Interviewer: The target is tRNA-specific adenosine deaminase from Aquifex aeolicus: MGKEYFLKVALREAKRAFEKGEVPVGAIIVKEGEIISKAHNSVEELKDPTAHAEMLAIKEACRRLNTKYLEGCELYVTLEPCIMCSYALVLSRIEKVIFSALDKKHGGVVSVFNILDEPTLNHRVKWEYYPLEEASELLSEFFKKLRNNII

The starting binder is a nanobody: QVQLQESGGGLVQPGGSLRLSCAASGFTFSDYSMNWVRQAPGEGREWVSSIRLVRDRTYYADSVKGRFTIARDNVKNTLYLLMDSLKSDDTAVYYCARTNSGRYYDISTFSSWGQGTQVTVSS

Backbone model:
């Protein structure tokens, strides 16, 4: 299974968030080619400003693997992680994050901050930007509808 | 097809200045970090400078810090390296390169490269 396959699975989670009126971000965690967890943004549903797709996917993966560290795991997410989620990847010791859209306003990996490249961190999370137009389009559609009070 | 083409190299006296350009095409230039790398005769490649998506995030090798300035023009899809106070040790072929992944100073992660432009600093 290639990167695009896993990003498309994460995109399906993002579409579920969209249908619920959530910011349409989806995330999956993969270990040795097997999907361990899937999640989508749930801030409004859970009344929790930290309930980002990445945070929920990490929590579920740790539960399923019965561990606090996700060594050997990769995270596939439809939007560039923010500062909070970028550091959560470090804490969880995830090996790599792959993201398919940039967050020009809040992105913690490449756009606004470079959290994962900070040399003083105790764990090095690799990252890759793999653009998918559909992910960016879904986000744009959501915020257009939000501005027009449709959702 | 990703294409990168450097220009602006040449012969300059020590203490002089040059501006290198790298014309980019075949990708959305504004969505990628960009880099300058140099290779002196008989030596390996040396990372020189990087510019991130946020234009105020620039990085420099210690050997060039304070003398070189990296800049980008996302309208013209062009990367620049402004080189001041040039020294003979700056003599090298200068390459621009695109980053898809990894760390800004790790040239092994750079994904696409230009053909290079020669800079010679000679007294």
């Amino acid at each position: 299974m290639g990167k695009e396959y896993f990003l498309k699975v994460a995109l399906r989670e993002a579409k579920r968030a969209f249908e619920k009126g959530e910011v349409p971000v989806g995330a999956i965690i993969v270990k040795e080619g097997e999907i361990i967890s899937k999640a989508h943004n749930s801030v409004e549903e859970l009344k929790d400003p930290t309930a980002h797709a990445e945070m929920l996917a990490i929590k579920e993966a740790c539960r399923r693997l019965n561990t606090k560290y996700l060594e050997g795991c990769e995270l596939y997410v439809t939007l560039e992680p923010c500062i909070m989620c970028s550091y959560a990847l470090v804490l969880s010791r995830i090996e790599k994050v792959i993201f398919s859209a940039l967050d020009k306003k809040h992105g913690g990996v490449v756009s606004v901050f470079n959290i994962l490249d900070e040399p003083t961190l105790n764990h090095r999370v690799k990252w890759e930007y793999y653009p998918l137009e559909e992910a960016s389009e879904l986000l744009s559609e959501f915020f257009k509808k939000l501005r027009n009070n449709i959702i | 097809q990703v294409q990168l083409q450097e220009s602006g190299g040449g012969l300059v006296q020590p203490g002089g200045s040059l501006r290198l350009s790298c014309a980019a095409s075949g990708f959305t230039f504004s969505d990628y970090s960009m880099n300058w790398v140099r290779q002196a005769p008989g030596e390996g490649r040396e990372w020189v400078s990087s510019i991130r998506l946020v234009r105020d995030r620039t990085y420099y090798a210690d050997s060039v810090k304070g003398r070189f300035t990296i800049a980008r023009d996302n309208v013209k899809n062009t990367l620049y390296l402004l080189m001041d106070s040039l020294k003979s040790d700056d003599t090298a072929v200068y390459y621009c390169a695109r980053t898809n992944s990894g760390r800004y100073y790790d040239i092994s992660t750079f994904s696409s490269w230009g053909q290079g432009t020669q800079v010679t600093v000679s007294s």

Numbering runs sequentially along each chain, without an antibody scheme. How does this nanobody sit?

Designer: It has no reliable placement on the target. All structures and outcomes here come from a prediction model, and real binding may differ.

Interviewer: What happens with the binder changes R52H in CDR2 and R103Y in CDR3?

Designer: The variant probably ranks lower than the start. Two positive charges give way to rings, but neither design docks clearly enough to show why that matters.

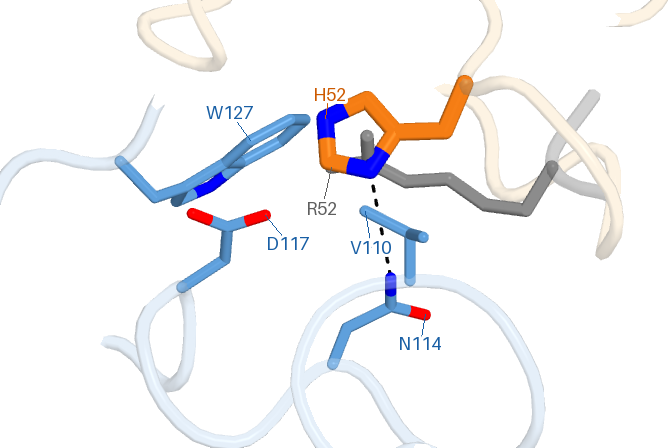
R52H is shown with target V110, N114, D117 and W127, with the old side chain gray, the new one orange and target residues blue. Throughout, dashed lines are the polar contacts of just the one model drawn; only those that persist from model to model count as bonds in the text.

Interviewer: And R103Q alone?

Designer: It is predicted to be tolerated, ranking about level. Neutral glutamine leaves the placement unresolved, and the start remains the current lead.

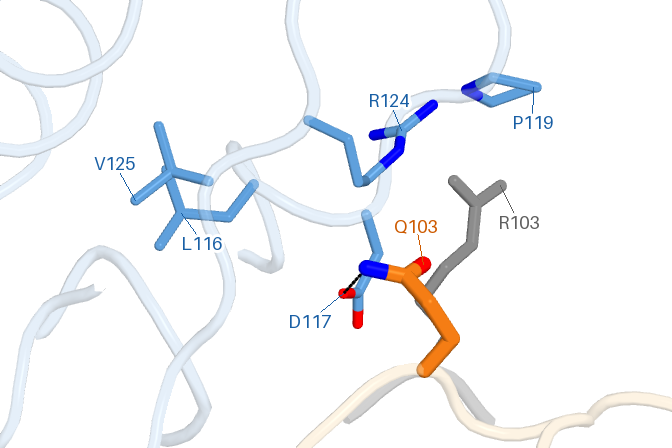
R103Q is shown with target D117 and R124.

Interviewer: What about N100W in CDR3?

Designer: The predicted effect is negative. A small amide becomes a bulky indole, with no dependable contacts to explain the drop.

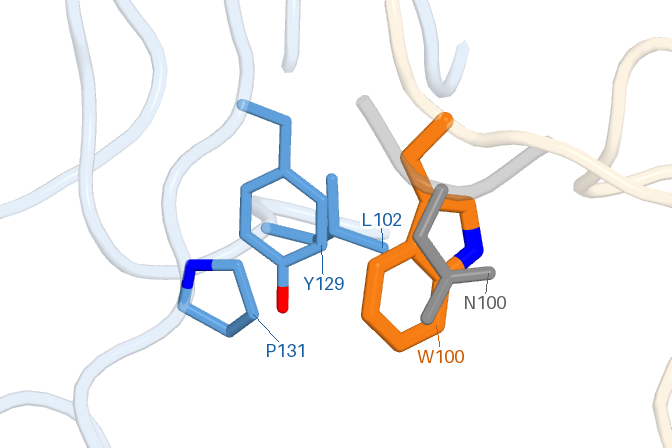
N100W is shown with target L102, Y129 and P131, the old binder overlaid on the new pose.

Interviewer: Suppose S33A in CDR1 comes with Y104W in CDR3?

Designer: That pair underperforms in silico. One side chain shrinks and the other grows, but the docking stays uncertain and neither can be singled out.

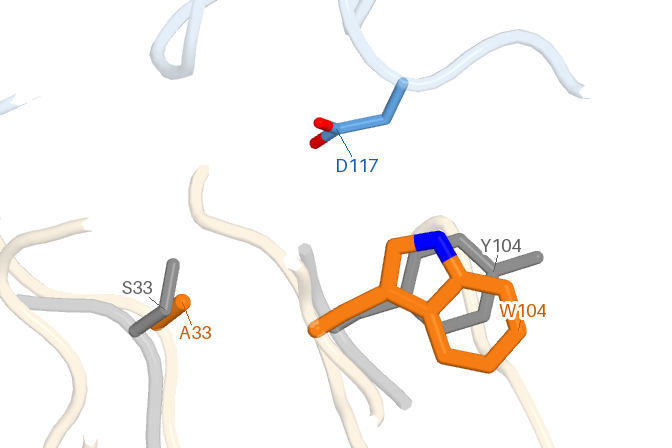
Y104W and S33A are shown with target D117.

Interviewer: How do Y59L in CDR2 and S101Y in CDR3 fare?

Designer: Predicted affinity decreases. CDR2 loses an aromatic ring and CDR3 gains one, without settling the nanobody on a site.

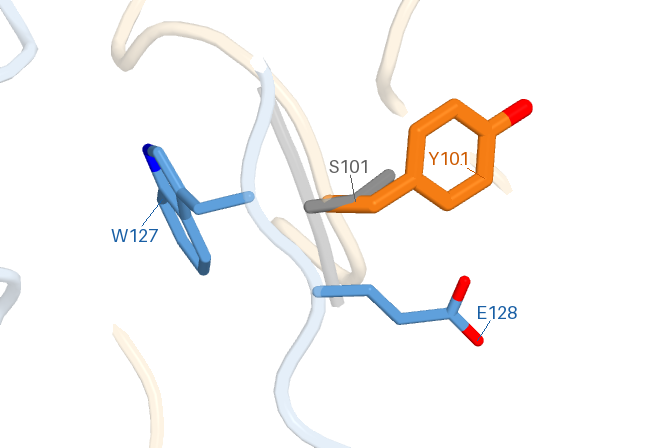
S101Y is shown with target W127 and E128.

Interviewer: And S101V with Y104K?

Designer: Together they are predicted to be damaging. They put a branched hydrophobic group and a positive charge into CDR3, whose contacts remain unclear.

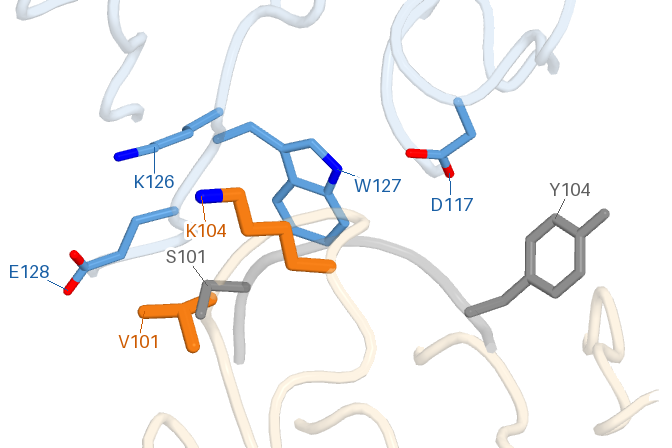
S101V and Y104K are shown with target D117, K126, W127 and E128.

Interviewer: What about T99S, R103G and T109S, all in CDR3?

Designer: The predicted effect is probably negative. All three trim side chains, and glycine may loosen the loop, but there is no trustworthy pose to support that explanation.

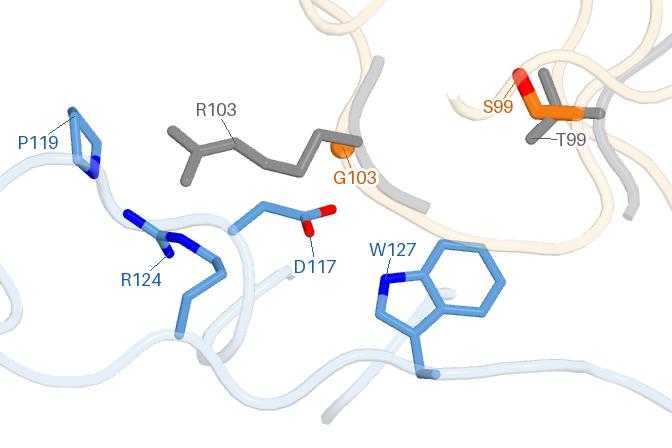
R103G and T99S are shown with target D117, R124 and W127.

Interviewer: What comes of Y32W in CDR1 with N100M and S101L?

Designer: This variant ranks lower. The extra hydrophobic surface produces no definite placement, so the start is still the current lead.

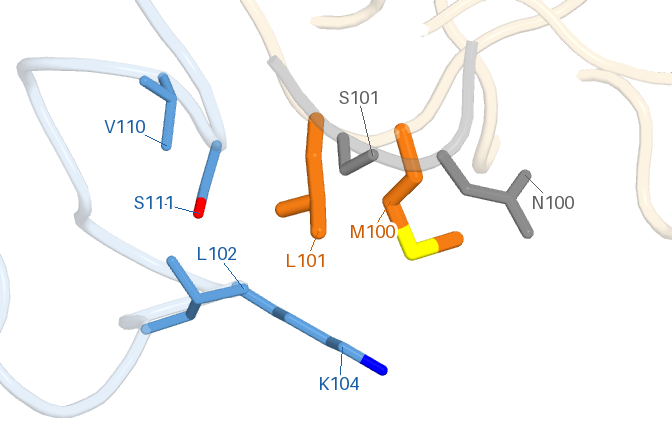
N100M and S101L are shown with target L102, K104, V110 and S111, the old binder overlaid on the new pose.

Interviewer: And R52N with S101P?

Designer: It underperforms the start in silico and is set aside. Asparagine removes a charge and proline restricts the backbone, but the geometry is too uncertain to blame either.

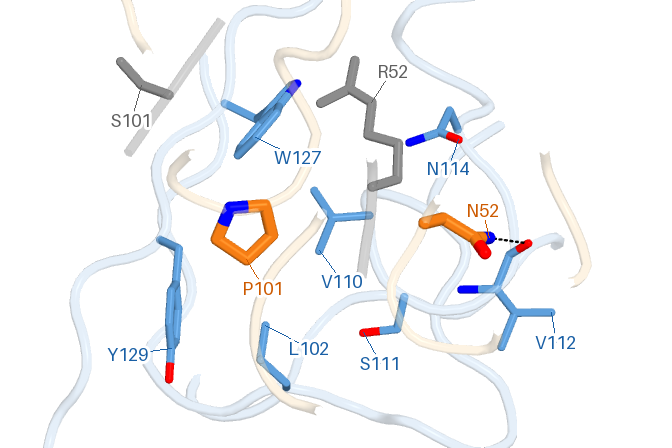
R52N and S101P are shown with target V110, N114, W127 and Y129.

Interviewer: What about S33I, T99Q and T109S?

Designer: The variant ranks higher and becomes the current lead, with all three carried forward. A credible pose now appears. Binder I33 rests against target W127, binder Q99 just grazes that tryptophan, and binder S109 makes no lasting contact. Isoleucine plausibly suits the indole better than a small polar serine does, though no variant isolates that change.

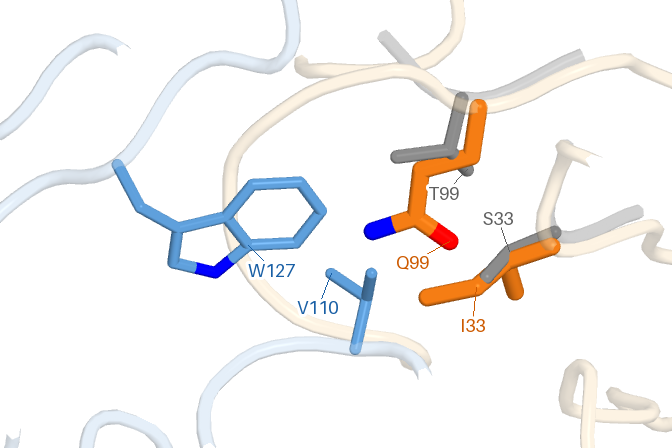
S33I and T99Q are shown with target V110 and W127.

Interviewer: On that background, what do R52N and R55G in CDR2 do?

Designer: Predicted affinity increases, and both are kept. Before the change, binder R52 lies against target N114 and forms a salt bridge with target D117. N52 holds no steady contact, and neither does position 55 before or after. Meanwhile, binder I33 gains contact with target V110.

Shedding two long, charged side chains may let the hydrophobic surfaces fit better, outweighing the lost salt bridge. R52N also occurs in the lower-ranking S101P variant, so it cannot take the credit alone.

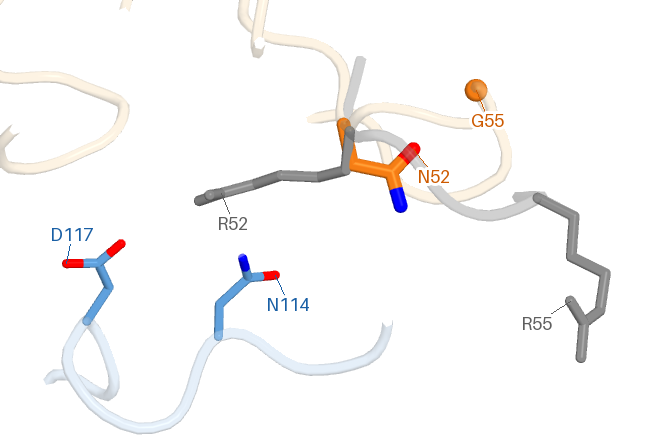
R52N and R55G are shown with target N114 and D117.

Interviewer: How does N100I compare?

Designer: It ranks about the same, so the current lead keeps N100. Either residue forms a backbone-to-backbone hydrogen bond with target Y129, which may explain the indifference. That need not extend to every side chain, since tryptophan here ranks lower in the starting design.

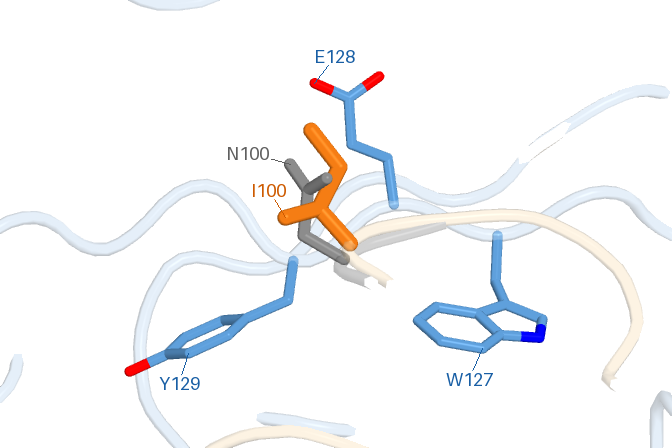
N100I is shown with target W127, E128 and Y129.

Interviewer: And R103H?

Designer: It outperforms the current lead in silico and replaces it. Binder R103 lies against target D117 and R124, bringing its positive charge close to that of R124. H103 stays against R124 and hydrogen bonds to D117. Binder Y105 also gains a hydrogen bond to target R124, while one from the backbone of binder G102 to target W127 is lost.

Mostly neutral histidine probably eases repulsion while offering a polar partner. Charge removal alone may not suffice, as R103Q makes little difference in the start, although that design lacks a settled pose.

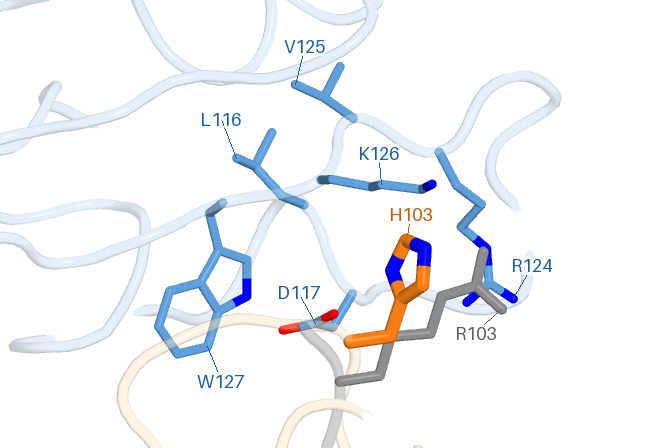
R103H is shown with target D117, R124 and W127.

Interviewer: What about N52M with N100K?

Designer: The pair is predicted to be tolerated, with no clear gain, and is not kept. Binder N52 only brushes target V110 in the current lead, whereas M52 leans on target N114. Binder K100 preserves the backbone bond to target Y129.

Binder R57 gains hydrogen bonds to the backbone of target V110 and S111 and touches target V112, but binder L53 loses contact with target S111. The added contacts do not translate into a higher rank.

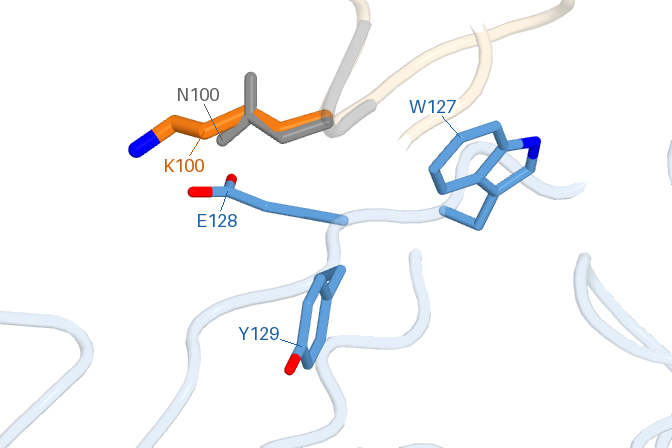
N100K is shown with target W127, E128 and Y129.

Interviewer: Which design is best overall?

Designer: The one carrying S33I, R52N, R55G, T99Q, R103H and T109S. It ranks far higher than the start, with moderate confidence in its predicted interface.

Its sequence is: QVQLQESGGGLVQPGGSLRLSCAASGFTFSDYIMNWVRQAPGEGREWVSSINLVGDRTYYADSVKGRFTIARDNVKNTLYLLMDSLKSDDTAVYYCARQNSGHYYDISSFSSWGQGTQVTVSS

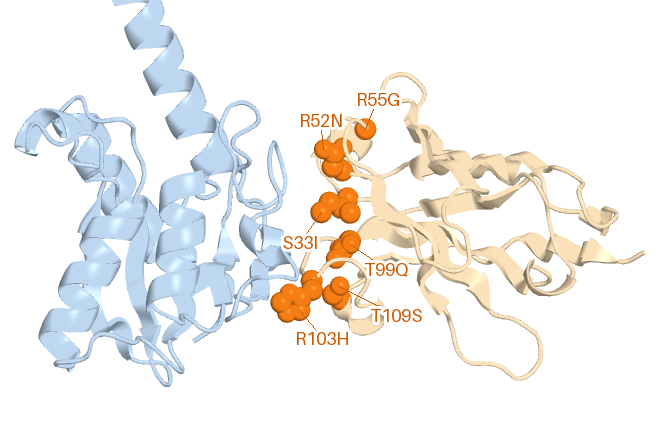
The whole final complex is shown with the target pale blue, the binder pale orange and side chains that differ from the start as orange spheres.

Interviewer: What does this target want from a binder?

Designer: The predictions favor hydrophobic contact around target V110 and W127. Binder I33 meets both, and binder L53 covers target K104, V110 and S111. In CDR1, aromatic Y32 rests on target Y129, and acidic D31 forms a salt bridge with target K104. In CDR2, R57 hydrogen bonds to the backbone of target V112, and Y59 to target N114.

CDR3 pairs with a target strand, backbone to backbone, through binder N100 with target Y129 and binder G102 with target W127. In this pose, position 100 also accepts isoleucine or lysine. At binder 103, the predictions favor a mostly neutral hydrogen-bonding ring beside target D117 and R124, supported by binder Y104 and Y105.

They argue against a positive charge next to target R124, and against simply adding bulk to CDR3. Binder S101, which touches target E128, seems worth keeping: every variant replacing it ranks lower, though always with other changes and before a pose is established.